# Editing a minibinder against a Paenibacillus N-acetyltransferase

A methionine stands out on one helix of the target, an N-acetyltransferase from Paenibacillus: the first and third helices of a 68-residue minibinder both rest against it. Every structure and every shift in binding described here comes from computation, and none is confirmed by measurement.

Target sequence: MNIRLMEERDQDSMIELWLRGSEQAHHFIPMEYWSSKQSEMKNVYLPMSESYVLEIDGHIRGFISIVGSYLAALFIDPEYQSQGYGRKLLDHIKSRQERLELKVYKANEQAVQFYSRHGFKVQQEMLDPDTRQPEYLMEWTKSK

Starting binder: SEVEKLLPALEKLVEILEEKGEYEKAEKFRRNHEILKSAYENGSPKLPALFSYFTRDLNDEVPGAMFQ

Each step edits the template, meaning the best binder so far. Edited positions always belong to the binder.

## Step 1

Q: Binder A9, in helix 1, touches target M48, and binder P63, in helix 3, touches target W34. Suppose we change A to E at position 9 and P to F at position 63. Is that a predicted upgrade?

A: No, a large downgrade, so the template stays. The variant has no reliable placement, leaving no contacts to explain why.

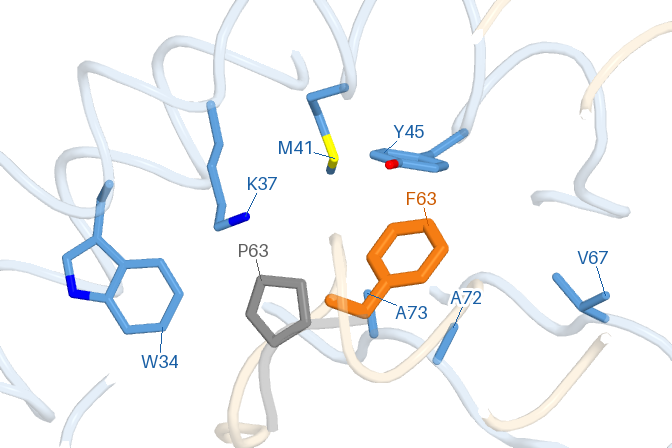
P to F at position 63 (old side chain gray, new orange), with target residues including W34, M41 and Y45 in blue. Only one of the repeated predictions is pictured each time, with dashes for its possible hydrogen bonds; the text follows the consensus of the predictions, so the two can differ.

## Step 2

Q: In helix 3, N59 meets target V67 and Y70, while P63 meets target W34. How does a variant with N to T at position 59 and P to L at position 63 stack up against the template?

A: Ahead in predicted binding, and both edits carry forward. T59 lies against target Y45, Y70 and A72, and L63 reaches target W18, M41, Y45 and A72. Leucine and threonine's methyl group probably suit this largely nonpolar patch, though their contributions cannot be separated.

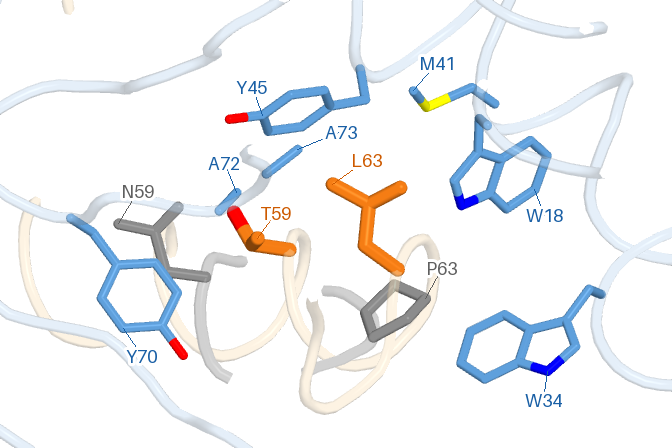
P to L at position 63 and N to T at position 59, with target W18, M41, Y45 and Y70.

## Step 3

Q: E2, in helix 1, grazes target G68. A65, in the binder's tail loop, nestles against target K103, V104, Y105 and E135, with a backbone hydrogen bond to Y105. How does predicted affinity respond to E to D at position 2 and A to V at position 65?

A: It falls. Both residues keep their neighbours, but V65 lacks the hydrogen bond. Branched valine may hold the backbone out of position.

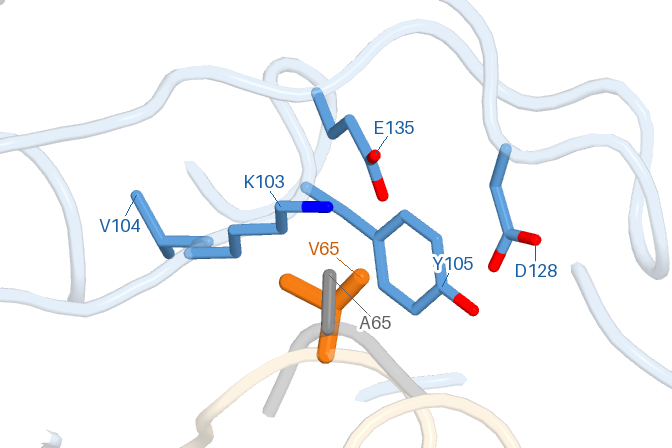
A to V at position 65, with target K103, V104, Y105 and E135.

## Step 4

Q: V62, in helix 3, contacts target E40, M41 and Y45. The tail's F67 sits among target L71, A72, A73, L74, L102 and Y115, its backbone hydrogen-bonded to H26 and N108. Is V to A at position 62 with F to S at position 67 enhancing, neutral or detrimental?

A: Strongly detrimental to predicted affinity. No convincing bound arrangement emerges, plausibly because both edits remove hydrophobic surface.

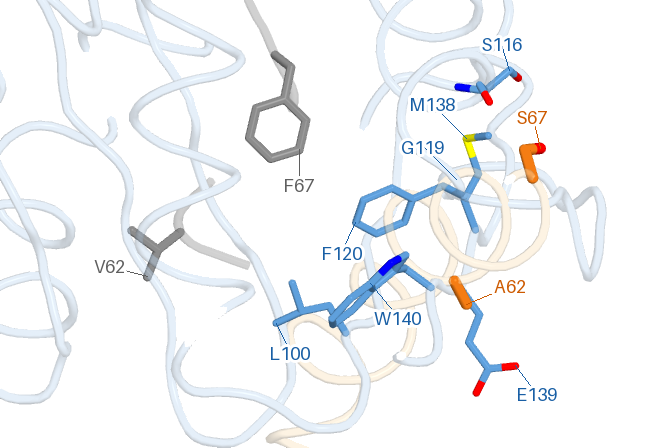
F to S at position 67 and V to A at position 62, overlaid on the template's pose, with target L100, F120 and W140.

## Step 5

Q: A65 bonds to target Y105, and F67 occupies the pocket by target L74 and Y115. How would you characterise A to G at position 65 with F to W at position 67?

A: Unfavourable: modelled binding suffers. G65 only brushes the target and loses its bond. W67 retains target L74, Y115 and the bond to N108, but leaves the rest of the pocket. A looser tail is the likely cause.

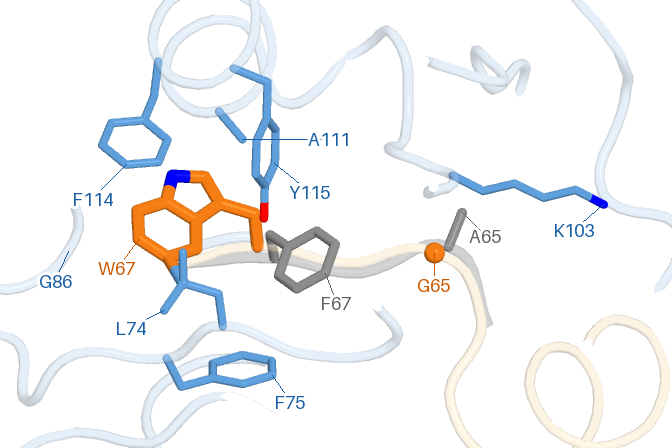
F to W at position 67 and A to G at position 65, with target L74, K103 and Y115.

## Step 6

Q: K25, in helix 2, forms a salt bridge with target D130 near target K37. V62 touches target E40, M41 and Y45, and A65 adjoins target E135. Would K to M at position 25, V to K at position 62 and A to E at position 65 be an upgrade?

A: No, a large predicted downgrade, without a dependable pose. Losing a salt bridge and putting charges into snug sites could both contribute.

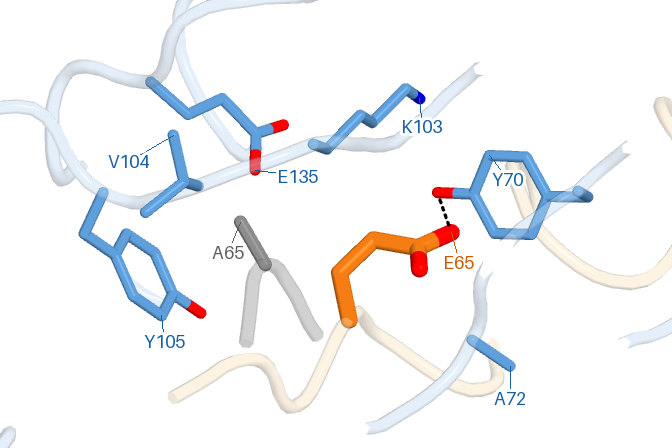
A to E at position 65, with target K103, Y105 and E135.

## Step 7

Q: E2 skims target G68, and F67 fills its hydrophobic pocket. Where do E to Q at position 2 and F to W at position 67 leave the design relative to the template?

A: Roughly level in predicted binding, so neither is kept. Q2 grazes target V67 and G68, while W67 moves to target A25, H26 and F75. Tryptophan may find compensating contacts, which hints that glycine was a liability in step 5.

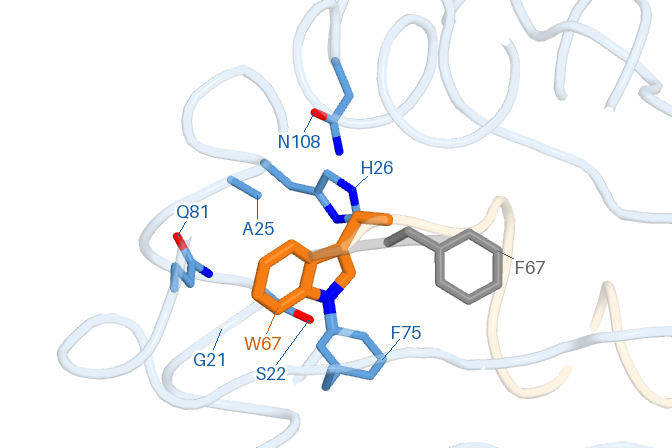
F to W at position 67, with target A25, H26 and F75.

## Step 8

Q: K20, in helix 1, pairs with target E40 and bonds to the backbone of target S36. K25 pairs with target D130. The terminal Q68 touches target F75 and shares a backbone bond with target L74. What follows from K to Q at position 20, K to E at position 25 and Q to D at position 68?

A: Predicted affinity falls sharply. Q20 hardly reaches its former partners, E25 faces the like charge of target D130, and D68 moves to target S82, G84 and F114. The lost salt bridges and displaced tail probably share the blame.

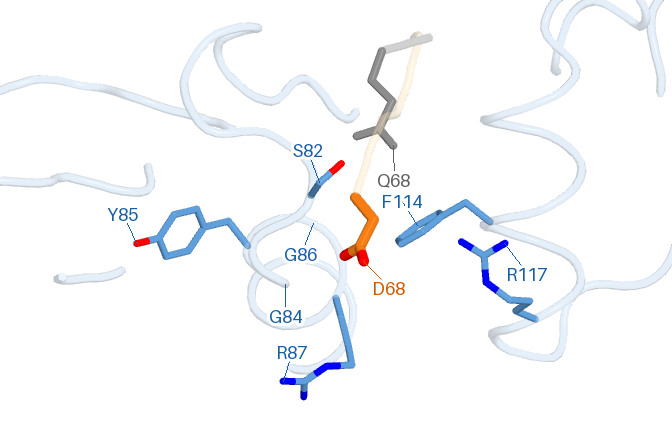
Q to D at position 68, with the old binder overlaid on the new pose, near target S82, G84 and F114.

## Step 9

Q: A9 rests on target M48, and F67 reaches target L102 and Y115. How would you classify A to I at position 9 with F to H at position 67?

A: Highly detrimental to computed affinity. I9 touches target V44, P47 and M48, but nearby binder L6 and K12 lose contacts. H67 shifts to target G21, A25 and F75, with a backbone bond to L74. Isoleucine may crowd helix 1, and polar histidine may replace phenylalanine poorly.

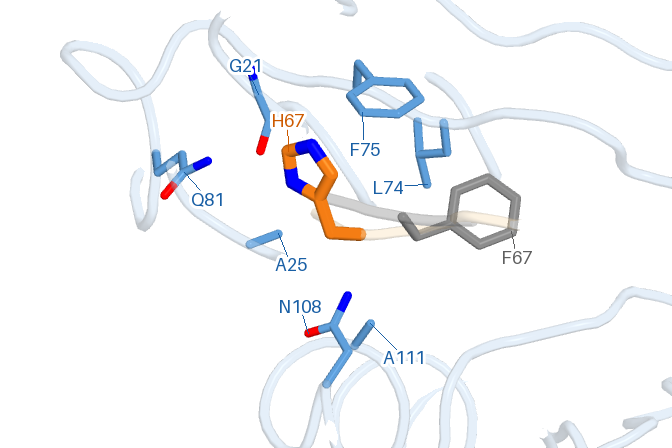
F to H at position 67, with target G21, A25, L74 and F75.

## Step 10

Q: R56, in helix 3, leans on target Y70 and forms a salt bridge with target E101. L63 sits among target W18, M41, Y45 and A72. What is the effect of R to Y at position 56 with L to S at position 63?

A: Unfavourable: predicted binding weakens. Y56 touches and hydrogen-bonds to target K103, while S63 scarcely reaches target W34 and A72. The vacated nonpolar patch and missing salt bridge are both plausible costs.

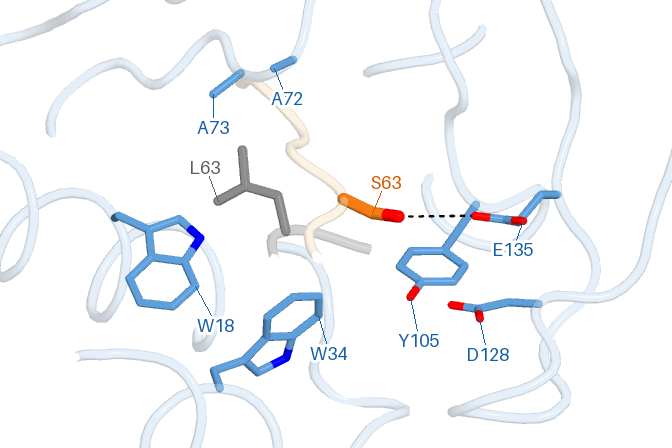
L to S at position 63, with target W18, W34 and A72.

## Step 11

Q: K5, in helix 1, touches target M48, and L63 covers the patch around target M41. Suppose we change K to V at position 5 and L to Y at position 63. Is that an upgrade?

A: No, a predicted downgrade. V5 still meets target M48, but the binder shifts, and Y63 turns to target K103 and hydrogen-bonds to target E135. An aromatic ring may be too bulky for leucine's place, consistent with step 1.

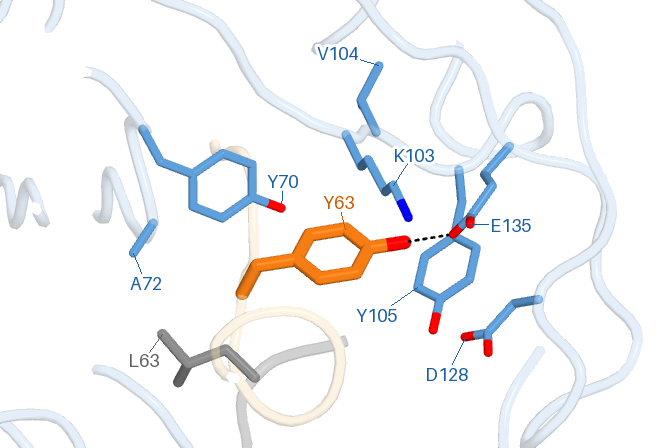
L to Y at position 63, with target Y70, K103 and E135.

## Step 12

Q: R56 pairs with target E101, and A65 bonds to target Y105. How does R to H at position 56 with A to V at position 65 compare with the template?

A: Behind it in modelled binding. H56 keeps target Y70 and E101, with a hydrogen bond replacing the salt bridge. V65 again lacks its backbone bond, and binder F67 loses its bond to target H26. The echo of step 3 casts suspicion on valine.

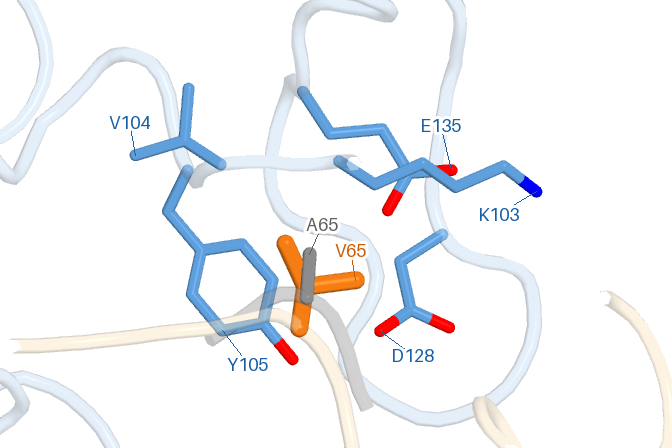
A to V at position 65, with target K103, V104 and Y105.

## Step 13

Q: K46, in helix 3, has no lasting target contact. The tail's M66 touches target W18, W34 and F75 and shares a backbone bond with target K103. How does predicted affinity change with K to E at position 46 and M to G at position 66?

A: It rises greatly, and both edits join the template. E46 also lacks a steady partner, and G66 only skims target H26, A72 and F75. The contacts do not explain the gain. Glycine might relieve strain in the tail, or the altered charge might help.

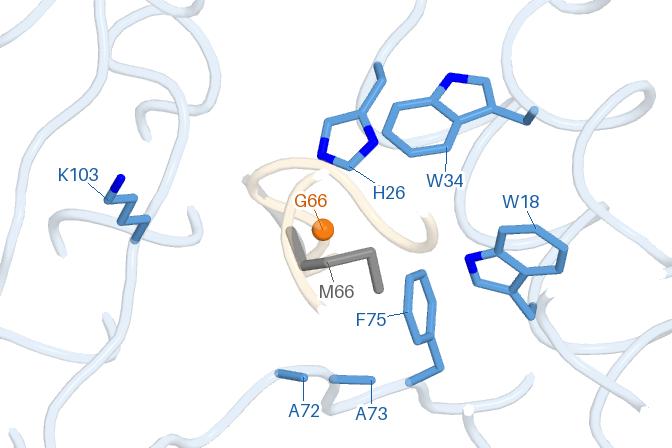
M to G at position 66, with target W18, H26, W34 and F75.

## Step 14

Q: R30 and N32, in helix 2, make no persistent target contact. Is R to K at position 30 with N to Q at position 32 enhancing, neutral or detrimental?

A: About neutral in the prediction, so the template stays. Some tail contacts rearrange, but neither new residue engages the target, probably why these conservative edits matter little.

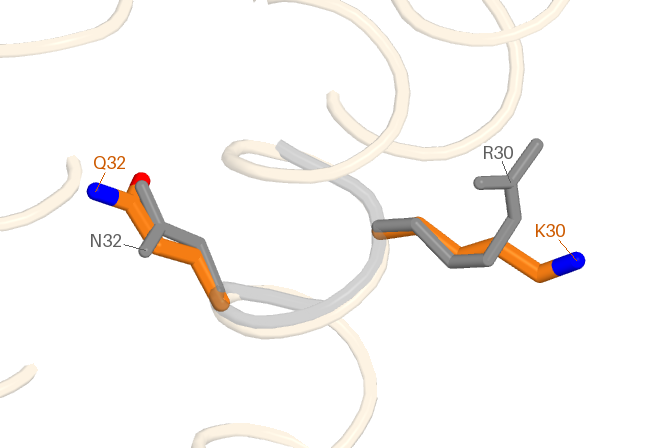
R to K at position 30 and N to Q at position 32, with no target residue near enough to draw.

## Step 15

Q: A9 touches target M48. In helix 3, Y53 has no regular target partner, and T55 rests on target V67. How would you characterise A to G at position 9, Y to E at position 53 and T to N at position 55?

A: Favourable: predicted binding improves, and all three carry forward. G9 lightly touches target V44 and M48, and E53 remains unengaged. N55 keeps target V67 and adds a hydrogen bond to its backbone. That bond may help, but no variant isolates it.

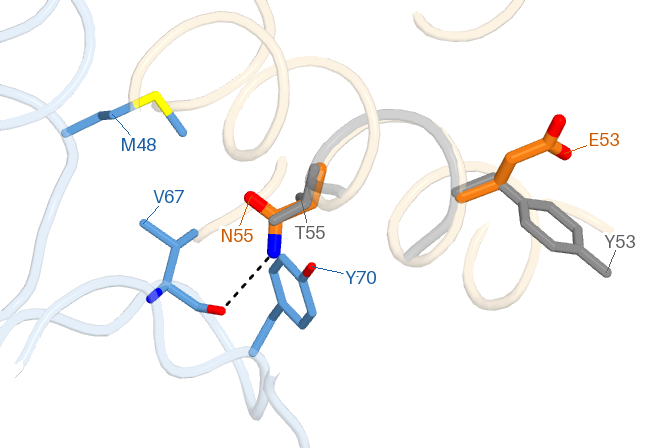
T to N at position 55 and Y to E at position 53, with target M48, V67 and Y70.

## Step 16

Q: L17, in helix 1, grazes target E40. Q68 now lies against target A25 and F75, hydrogen-bonding to target Q24 and the I76 backbone. Would L to A at position 17 with Q to W at position 68 be an upgrade?

A: No, a large predicted downgrade. A17 loses touch with the target, W68 moves to target L74 and Q81 without glutamine's bonds, and binder A65 loses its bond to target Y105. The bulky ring may unseat the tail, while alanine could weaken the binder's own packing.

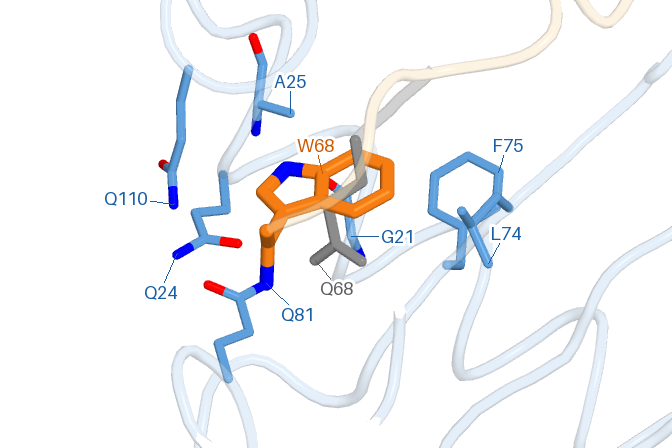
Q to W at position 68, with the old binder overlaid on the new pose, near target Q24, L74, F75 and Q81.

## What the target wants

The best design is the template from step 15, predicted to bind far better than the start. It combines the edits of steps 2, 13 and 15.

Final binder: SEVEKLLPGLEKLVEILEEKGEYEKAEKFRRNHEILKSAYENGSPELPALFSEFNRDLTDEVLGAGFQ

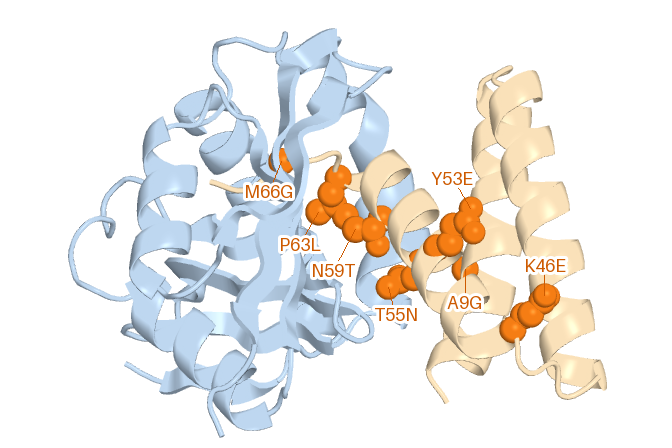
The final complex, with the target pale blue, the binder pale orange and side chains that differ from the start as orange spheres.

The predictions favor an interface carried by helix 3 and the tail, although grouped edits make each preference an inference. Binder T59, V62 and L63 supply modestly sized side chains to the nonpolar surface around target M41, Y45 and A72. Binder N55 offers an amide to the backbone of target V67. The tail does best with small A65, flexible G66, aromatic F67 and hydrogen-bonding Q68, and tryptophan may be tolerated at 67. Positive binder residues K20, K25 and R56 complement target E40, D130 and E101.

The predictions also favor keeping position 9 small and preserving those salt bridges. They argue against aromatic rings or serine at 63, alanine or lysine at 62, valine, glycine or glutamate at 65, serine or histidine at 67, and aspartate or tryptophan at 68.